# Nanobody substitutions against a Roadblock/LAMTOR2 domain protein

The target is a Roadblock/LAMTOR2 domain-containing protein from Chloroherpeton thalassium.

Target sequence: MLKNFSEAIALLDAHPSVTGVLLLDTEGLILGSSLSNQERSELLAPTYLSLMIDIYKHMNALDEIANQVCLVQSKQLVLIQPIYDIILVVYTEKKELDELQSKIKAAVSILKAIAQPEF

Starting nanobody, numbered sequentially along the chain: EVQLVESGGGLVQAGGSLRLSCAASGRTFSKLIMGWFRQAPGKERTFVARIDPDGGGTYYADSVKGRFTISRDNAKNTVYLQMNSLKPEDTAIYYCAARWGNTYIGPKIYWGQGTQVTVSS

Structure prediction before any mutation:
Amino acid sequence: MLKNFSEAIALLDAHPSVTGVLLLDTEGLILGSSLSNQERSELLAPTYLSLMIDIYKHMNALDEIANQVCLVQSKQLVLIQPIYDIILVVYTEKKELDELQSKIKAAVSILKAIAQPEF
Amino acid sequence: EVQLVESGGGLVQAGGSLRLSCAASGRTFSKLIMGWFRQAPGKERTFVARIDPDGGGTYYADSVKGRFTISRDNAKNTVYLQMNSLKPEDTAIYYCAARWGNTYIGPKIYWGQGTQVTVSS
């Protein structure tokens, strides 16, 4: 049975500022997406994974955890949050971030219940 | 580096109870995912229980669910495994484990030296 991530994606994608949601596994395979351009998503997935690995390694050396990374681009934000063996990527406008973070927290709870790696 | 020291193992009769402790040092304890594994003679080390940081929840292997309880005391930098209704099949070396952060991205697992639990019938 494939894990069903659609509820978490739909919750976030319903937010008016969100322009896309992407879920990756630890090898960069797309677990789910609200993005229409699958070829572009598959091209970007390894980049997001590599970026998070590098950030996490450097923060670990400083005894810190990067719980969420925000890439501020010219027209959008890309929020990247690792959750166990899932990497959540949210594309969003630069508005209403406090409410979006609450929705992300709810989606993270859903994703944690689905993922549930042993260790 | 994280250092983990287990204690509380021993010999116990089937149906009895035992509490294991694991003291952690070296990193901010409240940010560690803590867990217990066990290794029976001649078998591979297997997962027993996990507790996430800051009340993020617990997760148990099916074989111990309802009988074992993992808990943590962040003030004492200690994780516990309360083992009730022990069975001979629970006989193993029990290992404390820790991960830094709440993600696979930092895959290093820190291990303790283990403590022996023997359940006699």

All structures and binding effects here are computed predictions, not measurements.

## R99H/W100T

In which direction does R99H/W100T push predicted binding? Downward. In the starting design, CDR3's R99 rests against target F119, while W100 lies across target N60, D63, E64 and I65 and hydrogen-bonds to Y56, N60 and E64. Threonine probably cannot cover that surface, but the mutant has no reliable pose to show which substitution matters.

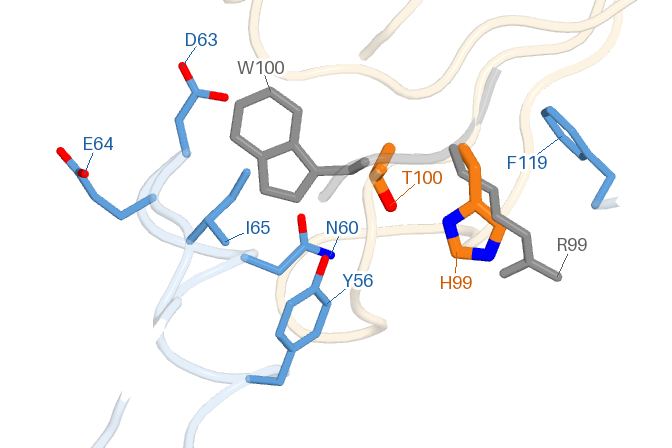
R99H/W100T laid onto the earlier pose near target Y56, N60, I65 and F119, with old side chains gray, new ones orange and target residues blue. Dashes in these pictures mark polar contacts in a single prediction; only those that persist from model to model count as bonds in the text.

## K31L/W100V

What does K31L/W100V do to predicted binding? It weakens it. CDR1's K31 forms a salt bridge with target E64 and touches I65. Leucine gives up the charge, and valine lacks tryptophan's broad ring and hydrogen-bond donor. Either could hurt, and the mutant's placement is too uncertain to tell.

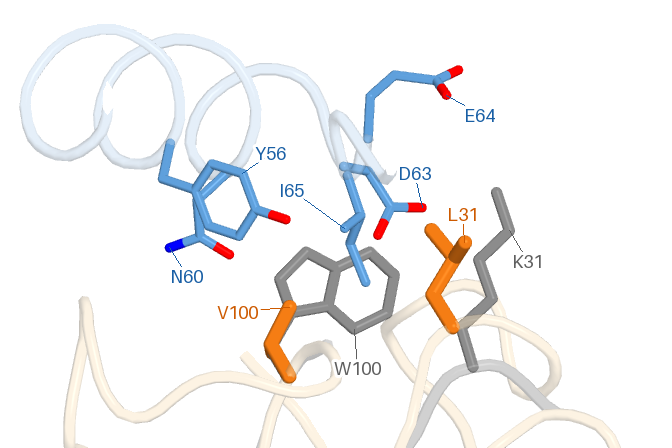
K31L/W100V beside target N60, D63, E64 and I65.

## G57S/T103F

Can G57S/T103F out-bind the starting design in the model? Yes, it can. CDR3's T103 touches target Y56 and P82 and hydrogen-bonds to the Y84 backbone. Phenylalanine gives up that bond but also reaches M52, I53 and I87, a hydrophobic patch between helix and strands, partly taking over from binder I105. Filling this patch is the likely gain, since CDR2's position 57 makes no lasting contact before or after. Both substitutions carry forward into the current lead.

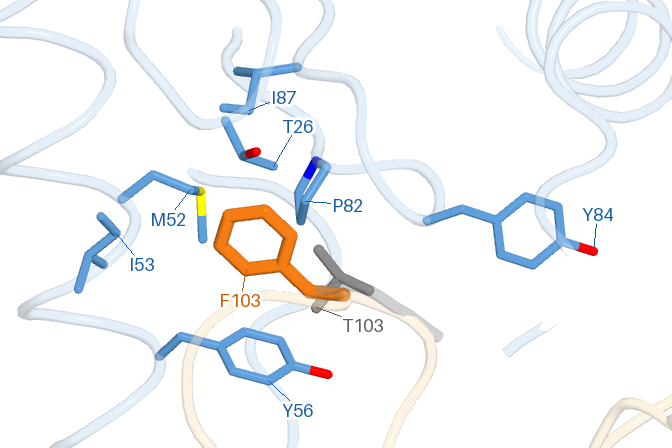
T103F among target M52, I53, Y56, P82 and I87.

## N102E/F103T

In which direction does N102E/F103T move modelled binding? Downward. In CDR3, E102 keeps the backbone pairing with target Y84 and adds a salt bridge to K112, but loses a backbone bond to Y56. Returning to T103 gives up that position's contacts with target M52, I53 and I87. The new charge pair apparently cannot make up for the losses.

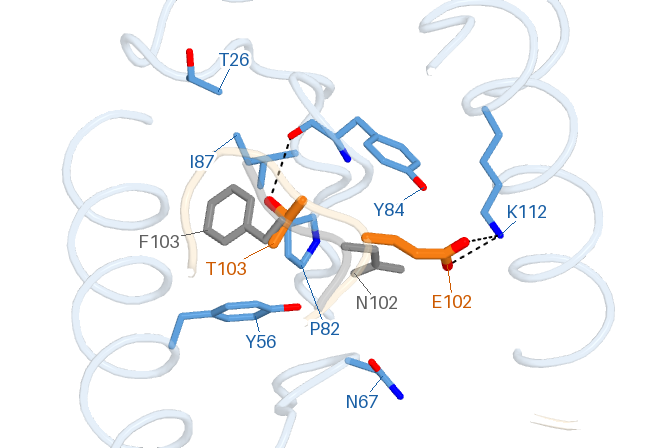
N102E/F103T near target Y56, P82, Y84, I87 and K112.

## N102E/F103N

What does N102E/F103N do to computed binding? It weakens it greatly, and no dependable pose emerges. This mutant differs from the previous one only at position 103, so asparagine fares worse there than threonine. A polar amide plausibly suits the hydrophobic patch even less than a side chain with a methyl group.

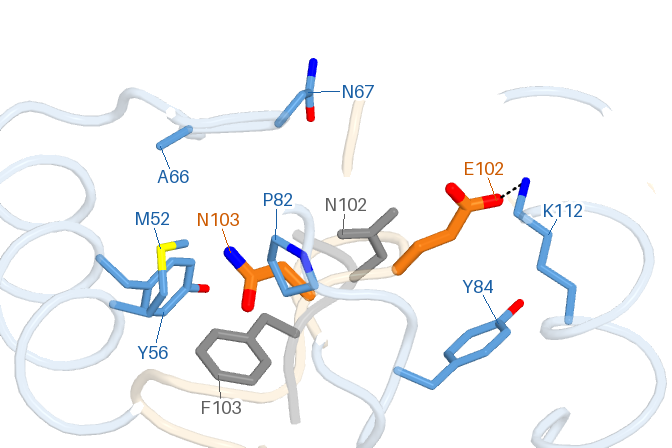
N102E/F103N near target M52, Y56, P82, Y84 and K112.

## G55D/G106L

Is G55D/G106L predicted to out-bind the current lead? Yes, by a wide margin. Neither glycine has a stable contact with the target. Now CDR2's D55 pairs with the positive charge of target K112, and CDR3's L106 lies against Y56 and N60 on a target helix. These additions seem to outweigh lost backbone hydrogen bonds to target Y56 and D63, though their shares cannot be separated. Both join the current lead.

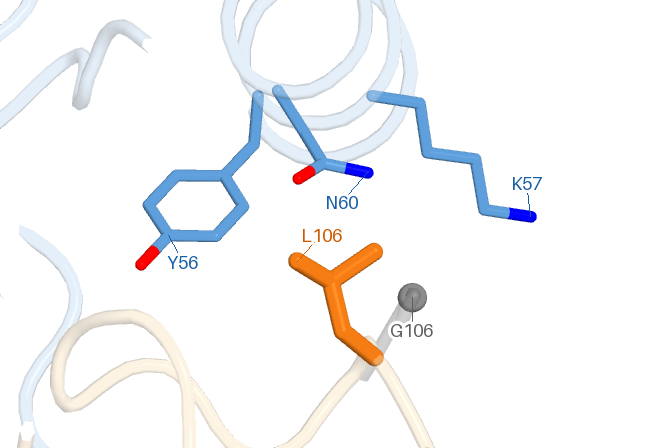
G106L beside target Y56, K57 and N60.

## W100N/G101L

Which way does W100N/G101L push predicted binding? Sharply downward. Asparagine can hydrogen-bond but cannot match W100's coverage of the target from N60 to I65. Binder G101 only grazes target Y56 and I65, and leucine there may crowd or stiffen CDR3. Without a trustworthy pose, both explanations remain tentative.

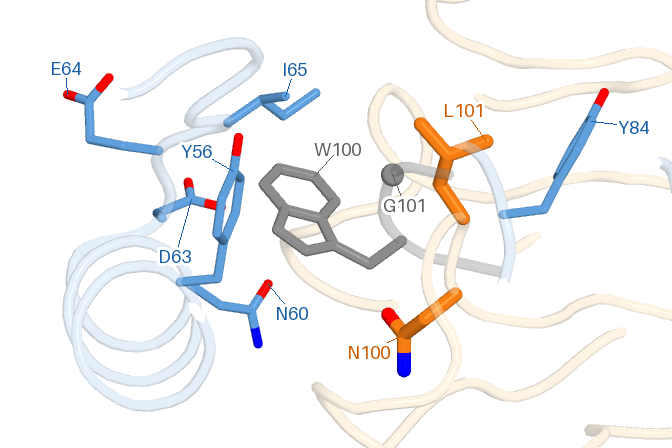
W100N/G101L near target Y56, N60, E64 and I65.

## R50L/D55T

What does R50L/D55T do to modelled binding? It weakens it severely. CDR2's R50 hydrogen-bonds to target Y84 and to the backbone of P117 and E118 in the C-terminal tail. Leucine still touches the tail but cannot make those bonds, while T55 gives up the salt bridge and only brushes target K112. Losing these polar links probably loosens CDR2.

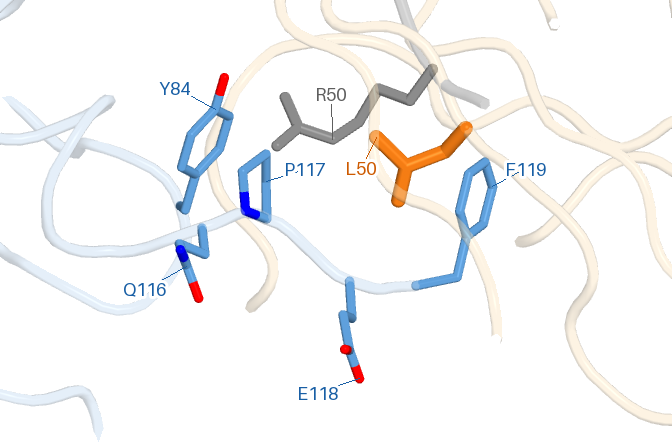
R50L beside target Y84, P117, E118 and F119.

## Y59N/I105V

Can Y59N/I105V out-bind the current lead in the model? No, it falls far short. CDR2's Y59 lies against target Q116 and E118, and CDR3's I105 against I53. Shrinking both may reduce packing at two separate sites, but the mutant cannot be placed with confidence, so the cause is unresolved.

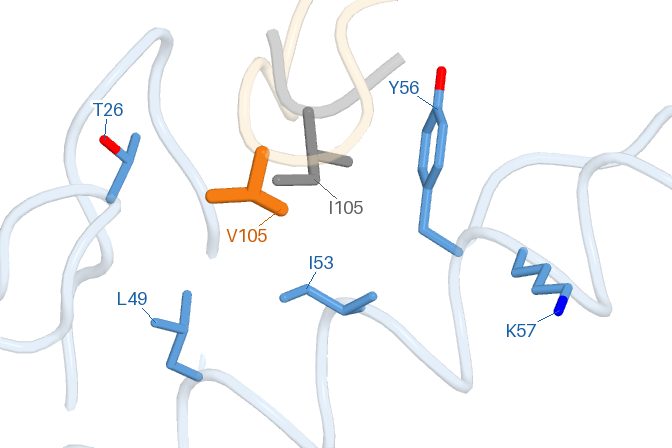
I105V near target T26, I53 and Y56.

## F103Q/I105Y

In which direction does F103Q/I105Y push computed binding? Steeply downward. Of F103's target partners, Q103 keeps only Y56. Y105 spreads beyond target I53 to T26, M52, Y56 and P82, while binder D52 and D54 lose their salt bridges to K112. A ring at 105 apparently does not replace the one at 103.

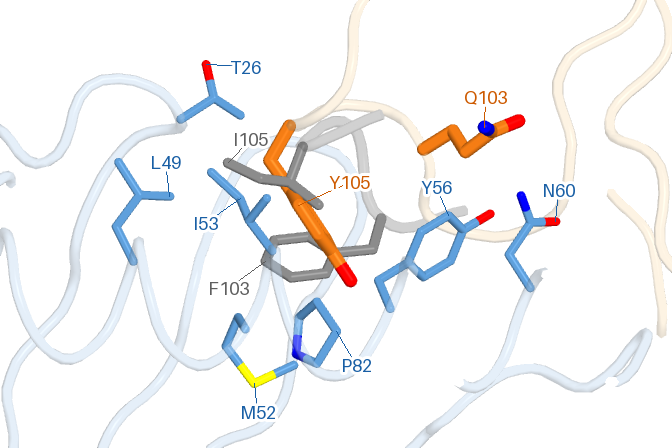
F103Q/I105Y, with the old binder laid onto the new pose, near target T26, M52, I53, Y56 and P82.

## W100P/P107S

What does W100P/P107S do to predicted binding? It weakens it greatly. P100 merely skims target I65, losing tryptophan's packing and hydrogen bonds along that loop. Position 107 stays clear of the target either way. The missing tryptophan is the likelier cause, though moving a proline could also reshape CDR3.

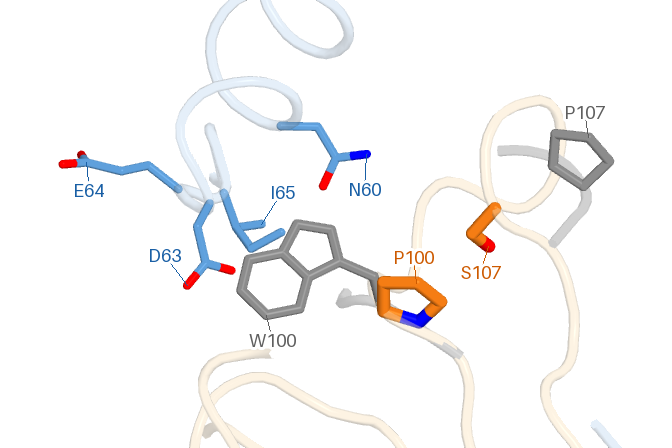
W100P/P107S near target N60, D63, E64 and I65.

## Y104T/L106W

Is Y104T/L106W expected to out-bind the current lead? No, it falls well short. In CDR3, T104 keeps the backbone pairing with target Y84 and adds hydrogen bonds to the Y84 and D85 backbone, but loses the ring's contacts with P117 and F119. W106 touches target K57 instead of Y56 and N60, and binder D52 lets go of Y84 and K112. The new hydrogen bonds seem a poor trade for these losses.

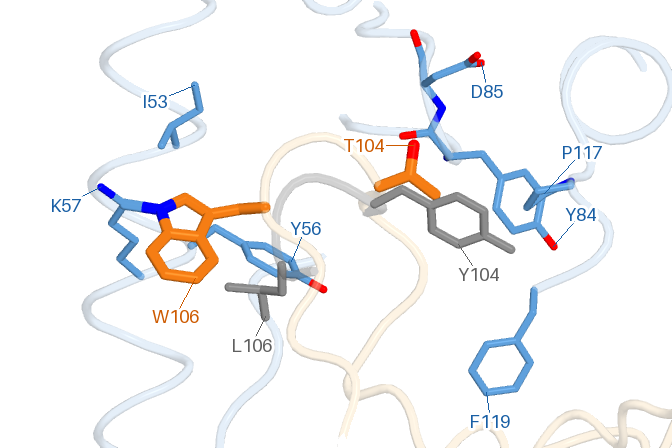
Y104T/L106W near target Y56, K57, Y84, D85 and F119.

## I33T/L106G

Which way does I33T/L106G move modelled binding? Downward. CDR1's position 33 touches target F119 as either isoleucine or threonine. Glycine at 106, however, removes the packing against target Y56 and N60, which makes it the more probable source of the drop.

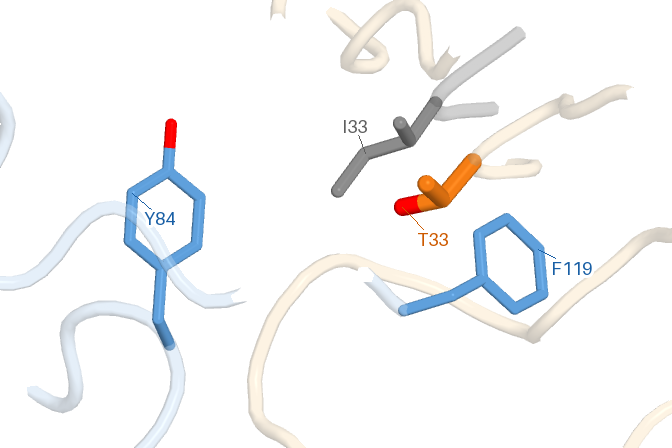
I33T beside target Y84 and F119.

## K31R/F103L

What does K31R/F103L do to computed binding? It weakens it sharply. R31 preserves lysine's contacts with target E64 and I65. L103 keeps target Y56 but loses M52, I53, P82 and I87. This suggests that hydrophobicity alone is not enough at 103, and that phenylalanine's reach and flat shape matter.

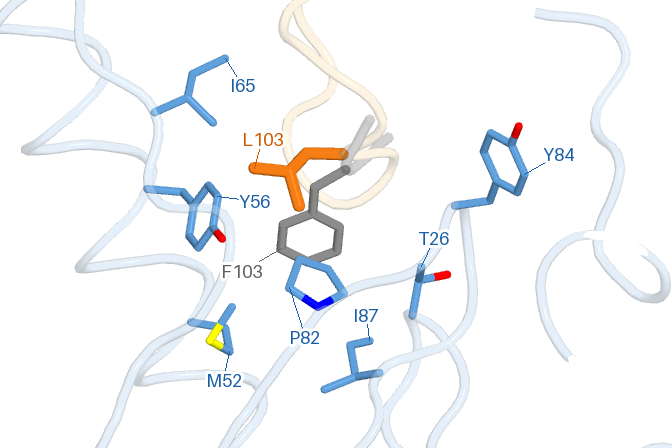
F103L near target M52, Y56, P82 and I87.

## I33Q/D54W

Can I33Q/D54W out-bind the current lead in the model? No, it roughly ties. Q33 still touches target F119, and CDR2's W54 exchanges a salt bridge with target K112 for packing on I65. The changes may offset each other, or binder D52 and D55 may suffice for K112. The current lead stays.

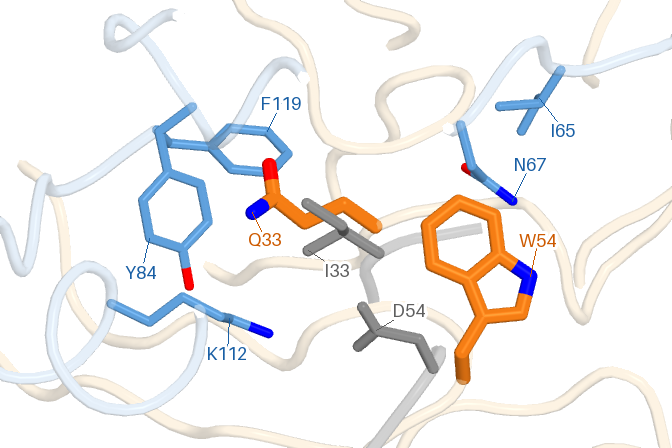
I33Q/D54W near target I65, K112 and F119.

## K31N/I33T

In which direction does K31N/I33T push predicted binding? Upward. N31 gives up the salt bridge to target E64 but stays against I65, and T33 stays against F119. The local contacts do not explain the gain. Smaller CDR1 side chains may let CDR3 settle, since binder W100 gains a backbone hydrogen bond to target Y56 and I105 now touches it too. Both substitutions enter the current lead.

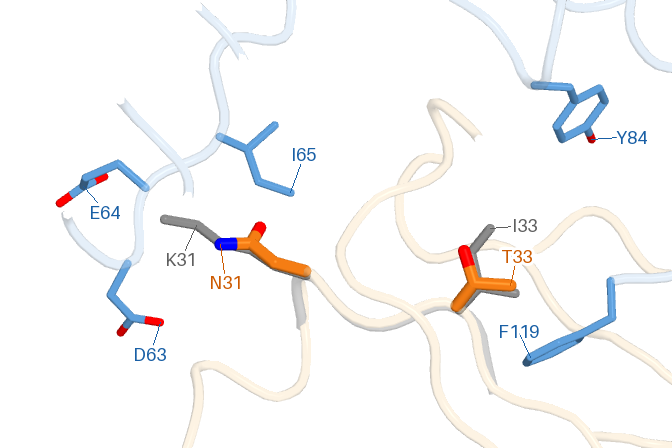
K31N/I33T near target E64, I65 and F119.

## G35L/R50I

What does G35L/R50I do to modelled binding? It weakens it. CDR1's L35 packs against target F119, which glycine hardly reaches, but binder T33 loses its contact there. I50 also touches F119 yet cannot form arginine's hydrogen bonds to target Y84, P117 and E118. As with leucine at 50, hydrophobic contact seems not to replace those bonds.

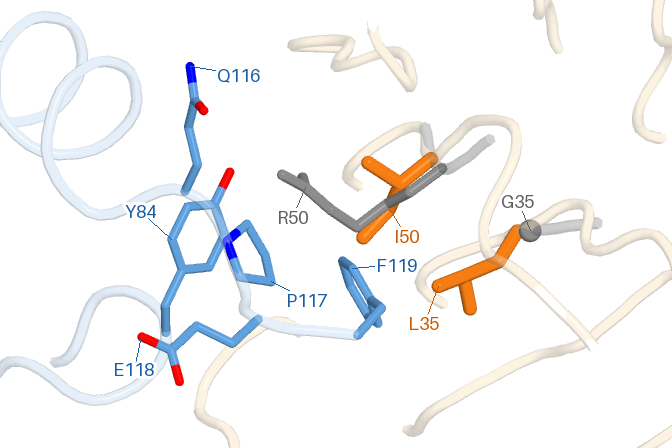
G35L/R50I near target Y84, P117, E118 and F119.

## The resulting design

The best design carries K31N/I33T/G55D/G57S/T103F/G106L. It has a confidently modelled interface and is predicted to bind far better than the start.

Final sequence: EVQLVESGGGLVQAGGSLRLSCAASGRTFSNLTMGWFRQAPGKERTFVARIDPDDGSTYYADSVKGRFTISRDNAKNTVYLQMNSLKPEDTAIYYCAARWGNFYILPKIYWGQGTQVTVSS

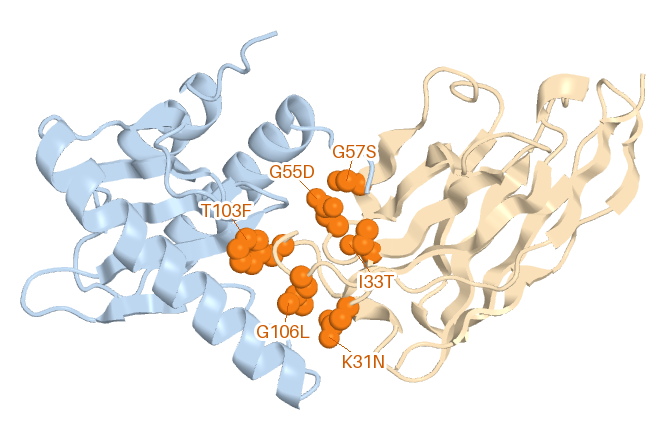
The final complex, with the target pale blue, the binder pale orange and side chains that differ from the start as orange spheres.

## What this target wants

Because substitutions came in pairs, most single-position preferences are inferences. In CDR3, the predictions favor phenylalanine at 103 for the target's M52, I53, Y56, P82 and I87 patch, tryptophan at 100 along N60 to I65, and leucine at 106 against the Y56 helix. They also favor keeping I105, Y104's ring and the backbone pairing of 102 and 104 with target Y84.

In CDR2, they favor arginine at 50 to bond with target Y84 and the tail backbone, Y59 along that tail, and acidic residues such as D55 facing K112. Position 54 appears more tolerant. In CDR1, the smaller polar pair N31 and T33 is favored, and a salt bridge to target E64 seems dispensable. Target F119 stays enclosed by binder T33, F37, F47, R50, A97, R99, Y104 and I109.

The predictions argue against smaller residues at 100 or 103, aliphatic replacements for R50, and either glycine or tryptophan at 106.